Design review of a minibinder against LYR motif-containing protein 2

The starting design was a helical minibinder of 93 residues, modelled against LYR motif-containing protein 2 from the spider mites (Tetranychidae). All structures and binding changes described here were computed predictions, and none was measured in the lab.

Target sequence: MAKETLSLSRFILRSQVMDLYRDFLRTISPIHDVKSKNELRQWIRQDFQLNKNIQDEEAIKMHLSRGRLALRELQISISMPSSSGFKRSVNNKDLPNAE

Starting design: SEEDRRKLERILELIEEFREEAEKEDPDPEELKRILRKLYRIYREHPAGRPFAKFLKAVIDFINEDGDDWYIEQTYLSLILMYEYFRDVLLNN

Co-folded model of the target and the binder:
Amino acid sequence: MAKETLSLSRFILRSQVMDLYRDFLRTISPIHDVKSKNELRQWIRQDFQLNKNIQDEEAIKMHLSRGRLALRELQISISMPSSSGFKRSVNNKDLPNAE
Amino acid sequence: SEEDRRKLERILELIEEFREEAEKEDPDPEELKRILRKLYRIYREHPAGRPFAKFLKAVIDFINEDGDDWYIEQTYLSLILMYEYFRDVLLNN
């Protein structure tokens, strides 16, 4: 009974993390500049790799919340004609969650 | 139920096939999808498996040839959680 609840709750959270990952990669897919797209893809993969071993449910929820905010910022930056909210620099200091 | 046990055994066999392919040096995305489609057909038949079938469809639609080790690994871990929940539901009848 407690095990059933835990495995389902863990599944739901993992599914949400995977949904977020897919949304990030879909968001950068239309980027024309191959170098910029590849650097963003690398940043996304690296960030999710760093968090892959988190088992605490509340910690996972915090990472989901932060990730969703970062996704929204990325989407806004890509849709703006002047990239005032998104720098075209390849410097890791300017990327979300680079630190 | 004997039918439920056979279904669970088949799911475990498919999870093992997925793991074996995923551990190859260059996993074939089409083989991974083939295995996931078989799991999809099993899970969609039971009300408790419907959310898992939806999850599997999303994974199948997204898998590509980019060698995405993280995504493949997360899929495998999800398959384990789905099996554990489904087993507990079926065996608690």

The binder laid its third and fourth helices across a helical face of the target. At one end, binder F52, F55, S78, L81 and M82 surrounded target F11. In the middle, binder Q74 hydrogen-bonded to target R14, and binder Y71 to target R22. At the other end, binder W70 lay between the target's helices, with binder D68 and E73 forming salt bridges to target R45 and K52. Each variant was compared with the current lead, which at first was this design.

The first variant carried L81D, on the binder's fourth helix, where leucine had rested against target S7, R10 and F11. The edit was expected to help binding, and the variant became the current lead. Aspartate gave up F11, stayed against S7 and R10, and formed salt bridges with both R10 and R14. Nearby, binder E84 paired with target R10 and binder S78 hydrogen-bonded to target R14. A short acid probably suited this spot because it could answer the charge of the flanking arginines, which leucine could not.

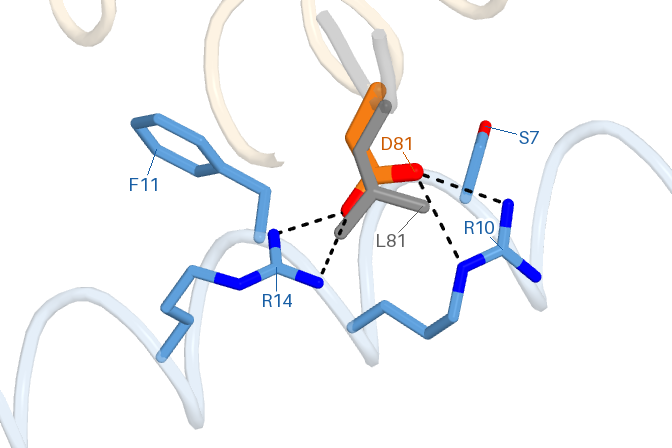
L81D beside target S7, R10, F11 and R14, with the old side chain gray, the new one orange and the target's residues blue. Throughout, dashed lines are the polar contacts of just the one model drawn; a bond that most other predictions lack is treated as absent in the text.

Q74E, on the same helix, replaced a glutamine that hydrogen-bonded to target R14 and leaned on R14 and M18. It was expected to hurt, so the current lead stood. Glutamate formed a salt bridge with R14, and binder E65 and D66 gained bridges to target R26 and R41, but binder S78 lost its hydrogen bond to R14. With binder D81 already serving that arginine, another charge may not have repaid the cost of shedding water next to target M18.

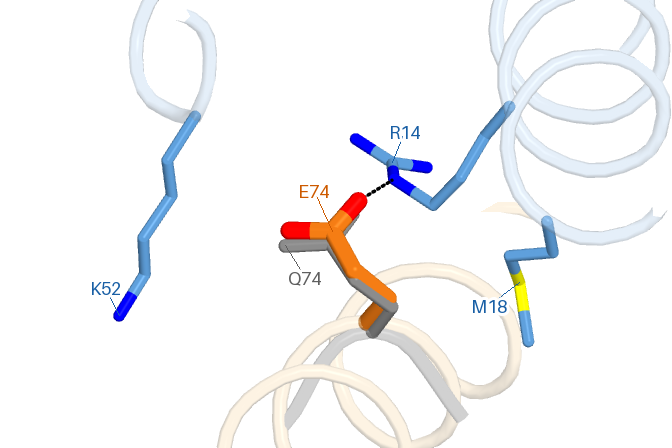
Q74E with target R14, M18 and K52.

D88R reversed a charge late in the fourth helix, where aspartate had no lasting contact with the target in the current lead. Predicted binding stayed about the same, and the edit was dropped. Arginine lay against target E4 without forming a salt bridge, suggesting that this edge of the interface contributed little.

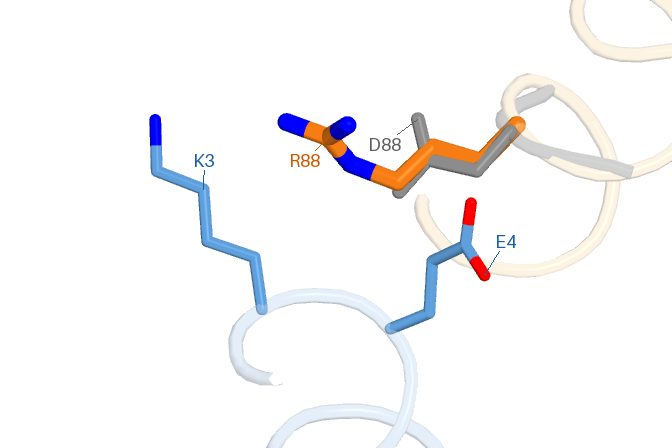
D88R near target K3 and E4.

On the third helix, V59E changed a valine that only grazed target M18 and R22. This variant was expected to bind less well and was set aside. The glutamate paired with R22 and binder D81 picked up target F11, while binder Q74 lost its hydrogen bond to target R14. Placing a charge among the binder's nonpolar side chains may have cost more than the salt bridge returned.

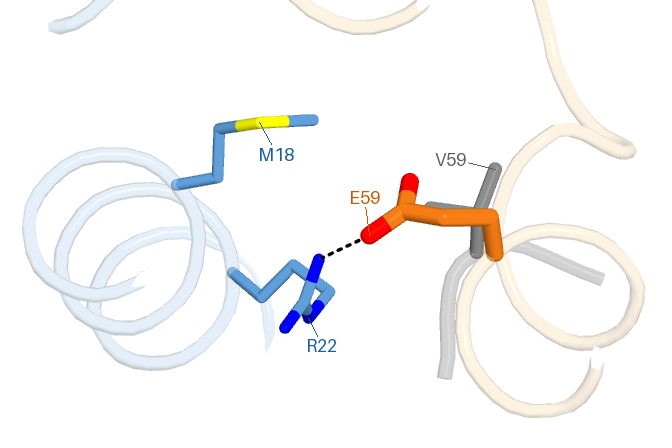
V59E with target M18 and R22.

F52W enlarged a third-helix aromatic residue that sat against target F11. The edit was expected to hurt and was not kept. Tryptophan touched target L8 as well as F11, but the hydrogen bond from binder Q74 to target R14 again disappeared. The larger ring may have nudged the helices out of their preferred fit.

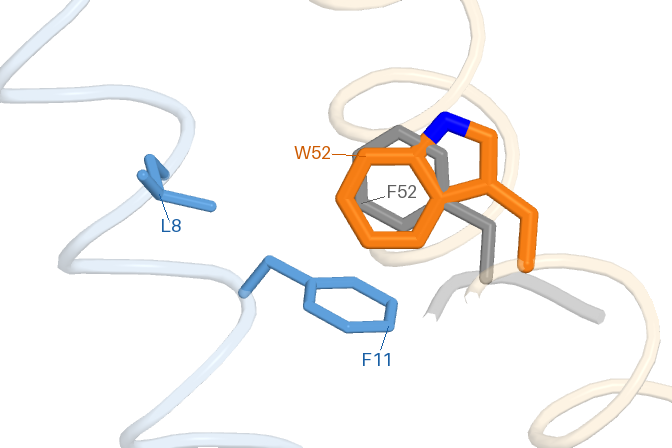
F52W beside target L8 and F11.

In A58E, the residue replaced was a third-helix alanine in marginal contact with target R22. No real change in binding was expected, and alanine stayed. The glutamate formed a salt bridge with R22 but also came close to the negatively charged target D19, so attraction and repulsion may have cancelled.

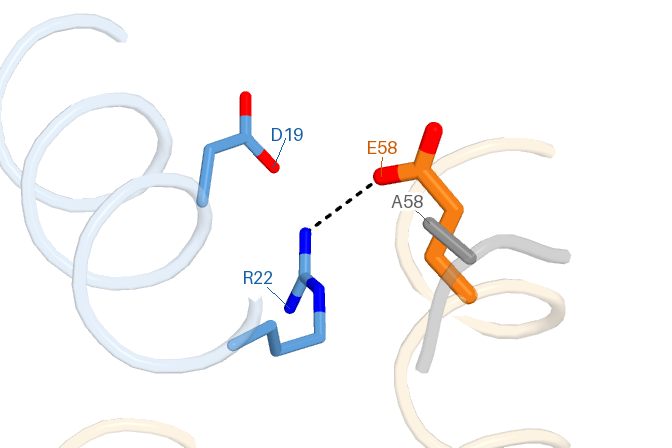
A58E with target D19 and R22.

E84W put a large aromatic residue on the fourth helix in place of the glutamate paired with target R10. The prediction hardly moved, leaving the current lead in place. Tryptophan lost the salt bridge and merely brushed target S7. That bridge seemed dispensable, perhaps because binder D81 also engaged R10.

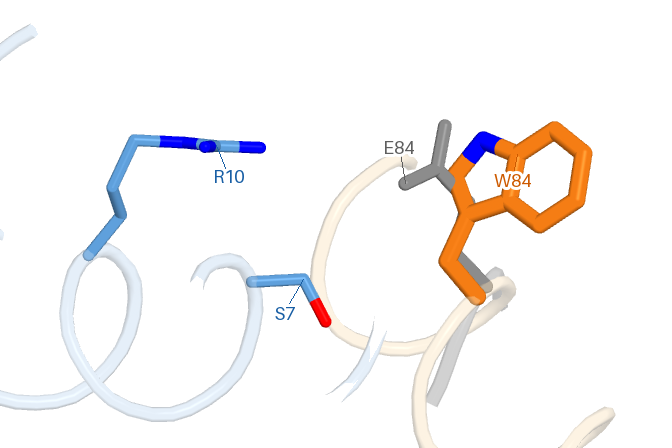
E84W near target S7 and R10.

D61P altered a third-helix aspartate that had only a faint contact with target R26. It was expected neither to help nor to hurt, and was left behind. Proline made no persistent contact with the target. Binder F55 and D81 gained target S15 and F11, respectively, while binder F62 lost target Y21 and binder D66 lost its bridge to target R45. Proline usually strains a helix, but no penalty was apparent in this prediction.

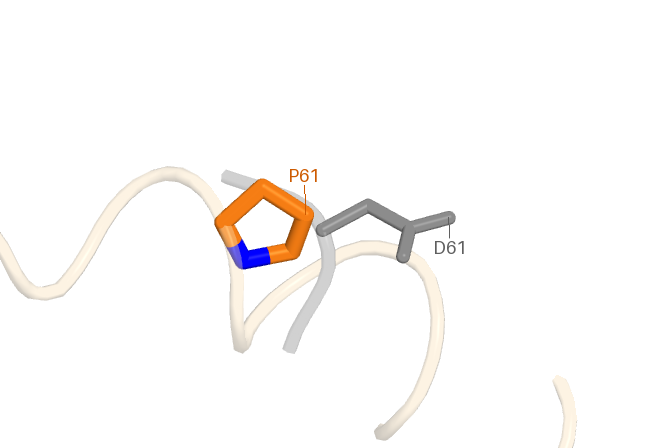
D61P, with no target residue close enough to be drawn.

D61E lengthened that same aspartate at the fringe of target R26 while keeping its charge. Expected binding was again essentially unchanged, and D61 was retained. Glutamate found no regular partner on the target, and binder S78 lost its hydrogen bond to target R14. Both edits suggested that position 61 lay outside the working interface.

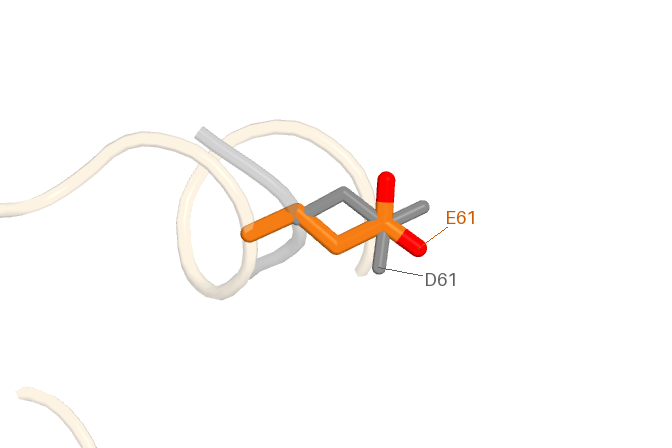
D61E, with no target residue within drawing range.

W70Y, near the start of the fourth helix, replaced a tryptophan lodged against target V17, Y21, F48, Q49 and K52. This edit was expected to help, and it joined L81D in the current lead. Tyrosine kept Y21, F48 and Q49 but no longer reached V17 or K52, and binder F62 lost touch with target Y21. These losses did not explain the gain. Possibly tyrosine fitted between the target's helices more comfortably while still offering a broad face to their aromatic residues.

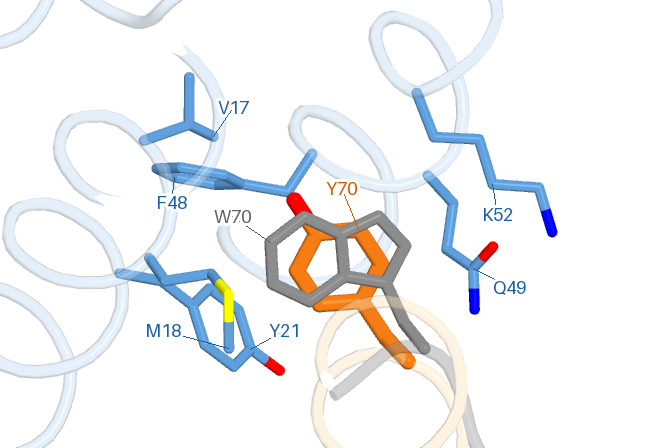
W70Y among target V17, M18, Y21, F48, Q49 and K52.

D81W exchanged the aspartate that touched target S7 and bridged target R10 and R14 for a tryptophan. It was expected to hurt badly, so aspartate remained. The ring lay against target L6, S7, L8 and F11, but the bridges to both arginines were gone, as was the one from binder E84 to R10. Taken with the starting leucine, this suggested that charge pairing was worth more here than nonpolar surface.

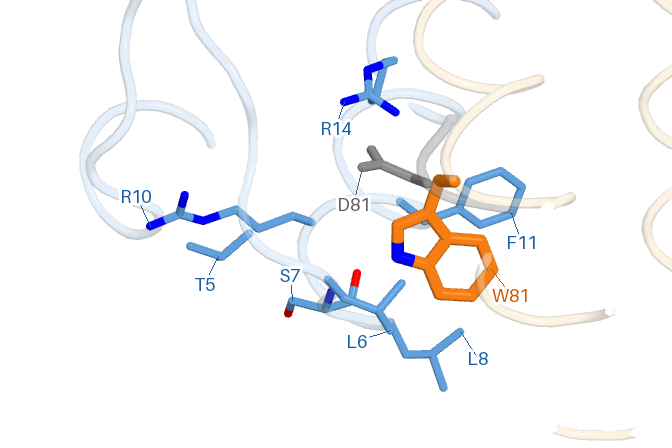
D81W with target L6, S7, L8, R10, F11 and R14.

Q74E was then tried alongside binder Y70, with the glutamine still hydrogen-bonded to target R14 and resting on R14 and M18. Once more it was expected to weaken binding and was discarded. Glutamate kept both neighbours and formed a salt bridge with R14, this time with no changes elsewhere. The lost S78 hydrogen bond seen earlier was therefore unlikely to be the whole explanation, and the position itself appeared to prefer a neutral amide.

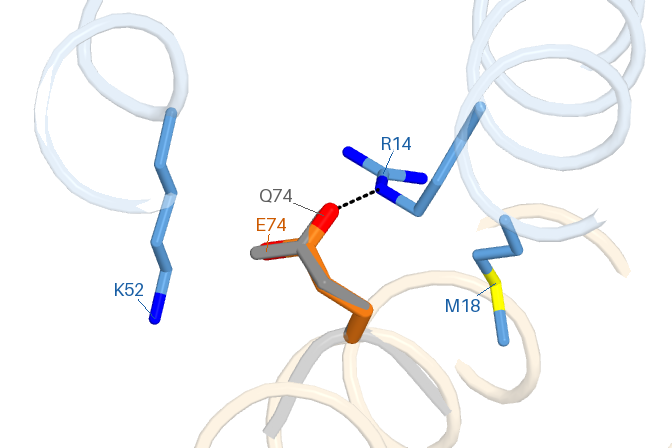
Q74E in the Y70 background, with target R14, M18 and K52.

Y71I changed a fourth-helix tyrosine that lay across target M18, Y21 and R22 and hydrogen-bonded to R22. The expected effect on binding was negligible, and tyrosine was kept. Isoleucine held M18 and Y21 but released R22, which instead met binder E65 and the backbone of binder A58. Binder F62 also traded target R26 for Y21. The arginine's new partners may have made up for the missing hydroxyl.

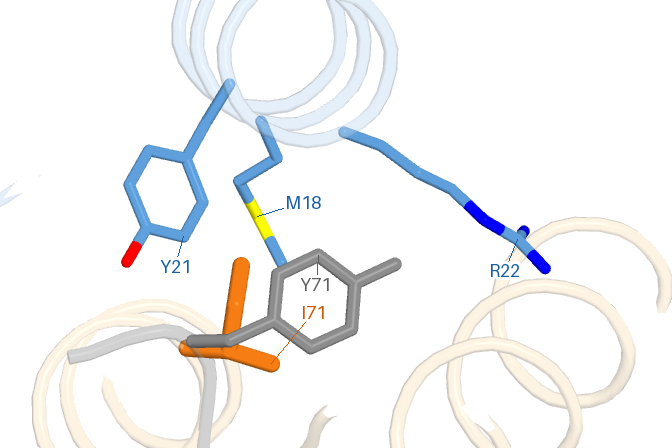
Y71I against target M18, Y21 and R22.

E84D shortened the binder glutamate that formed a salt bridge with target R10. Predicted binding held about level, and the current lead was unchanged. Aspartate made no bridge and only skimmed target S7. As with tryptophan at this position, the pairing with R10 appeared optional.

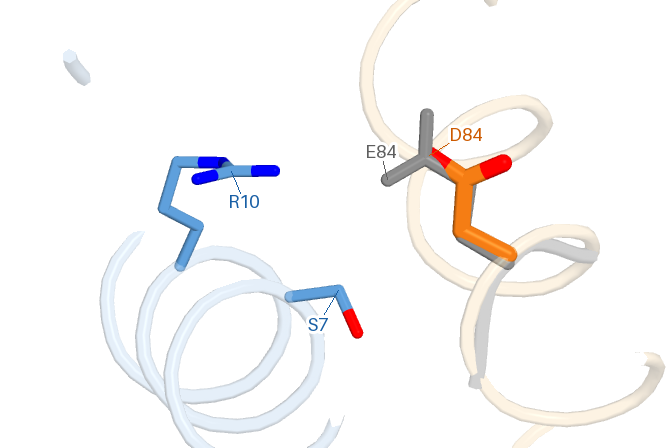
E84D near target S7 and R10.

Y85L replaced a fourth-helix tyrosine that rested on target L8. It was expected to make little difference and was not adopted. Leucine touched target S7, L8 and F11, but binder D81 no longer lay against target S7 and R10, and binder Q74 lost its hydrogen bond to target R14. The gains may have offset the losses. Evidently, losing that hydrogen bond did not always bring a predicted penalty.

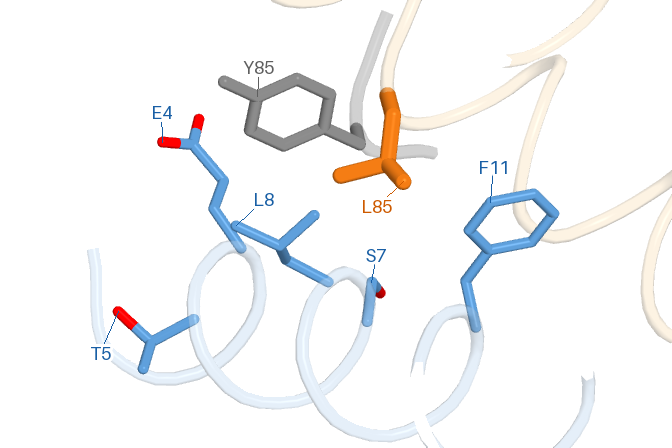
Y85L with target S7, L8 and F11.

S78M swapped a small serine in the middle of the fourth helix, set against target F11, for a long nonpolar side chain. The edit was expected to hurt severely and was rejected. Methionine reached target F11, R14 and S15, and binder F55 gained S15, but binder Q74 and L77 both lost hold of R14. The extra bulk probably displaced the arginine from its place among the binder's side chains.

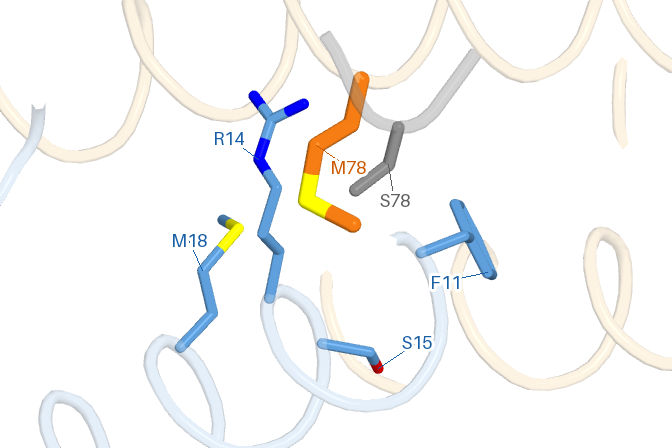
S78M with target F11, R14, S15 and M18.

Q74F put an aromatic ring where the binder's glutamine had hydrogen-bonded to target R14 and touched M18. A large loss of binding was expected, and glutamine stayed. Phenylalanine contacted target R14, V17, M18 and K52, and binder F55 gained target S15, but the ring could not hydrogen-bond to R14. Binder L77 also lost target R14, binder Y71 lost its hydrogen bond to target R22, and binder F62 lost target R26. Together with the glutamate variants, this pointed to a site suited to a polar, uncharged residue of modest size.

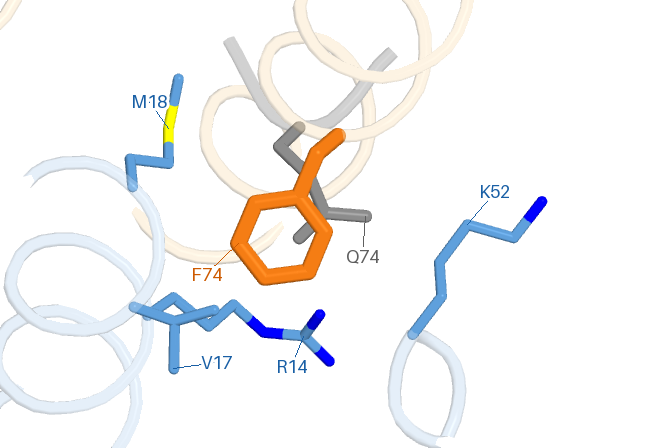
Q74F among target R14, V17, M18 and K52.

Y70H replaced the binder tyrosine seated against target Y21, F48 and Q49. This was expected to hurt greatly, and the current lead stood. The variant could not be placed reliably on the target, so there were no new contacts to interpret. Histidine is smaller and more polar than either tyrosine or tryptophan, and may have offered too little nonpolar surface to anchor this end.

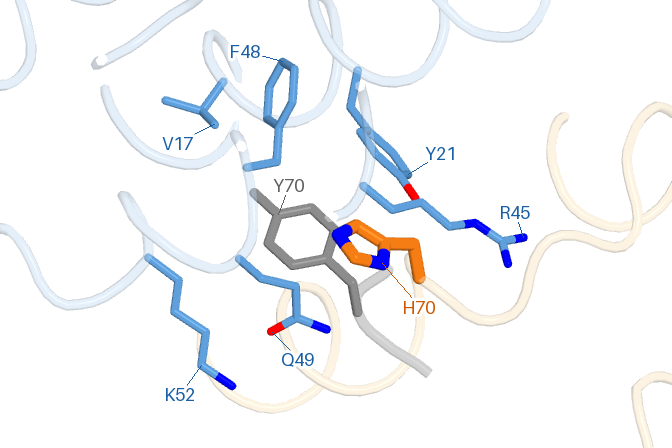
Y70H laid onto the earlier design's pose, with target V17, Y21, R45, F48, Q49 and K52.

The best design overall was W70Y+L81D. It was predicted to bind better than the starting design, and its interface was modelled with confidence.

Final design: SEEDRRKLERILELIEEFREEAEKEDPDPEELKRILRKLYRIYREHPAGRPFAKFLKAVIDFINEDGDDYYIEQTYLSLIDMYEYFRDVLLNN

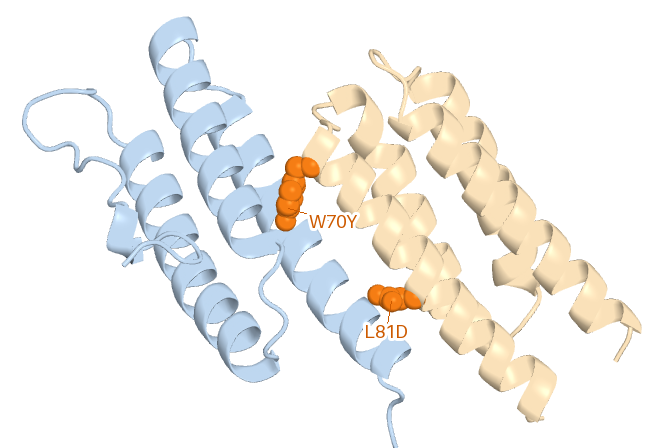
The whole final complex, with the target pale blue, the binder pale orange and the side chains that differ from the start shown as orange spheres.

The predictions favored a binder built around target R10 and R14 at one end and target Y21 and F48 at the other. Facing the arginines, they preferred a short acid at binder position 81, a neutral amide at 74 and a small residue at 78. Facing the aromatic pair, they preferred tyrosine at 70, ahead of tryptophan and far ahead of histidine. Binder F52, F55 and M82 covered target F11, with phenylalanine favored over tryptophan at 52, while either tyrosine or isoleucine at 71 served to cover target M18 and Y21. The salt bridges from binder E65, D66, D68 and E73 were part of the final model, but those positions were never edited.

Binder positions 58, 61, 84, 85 and 88 tolerated the edits tried, with no predicted gain. The predictions argued most strongly against bulky nonpolar residues at 74, 78 and 81 and histidine at 70, and also against glutamate at 59 or 74. Although this face of the target was rich in arginine, a new salt bridge alone did not ensure better predicted binding, and an added acid was favored only at 81, where it could engage R10 and R14 together.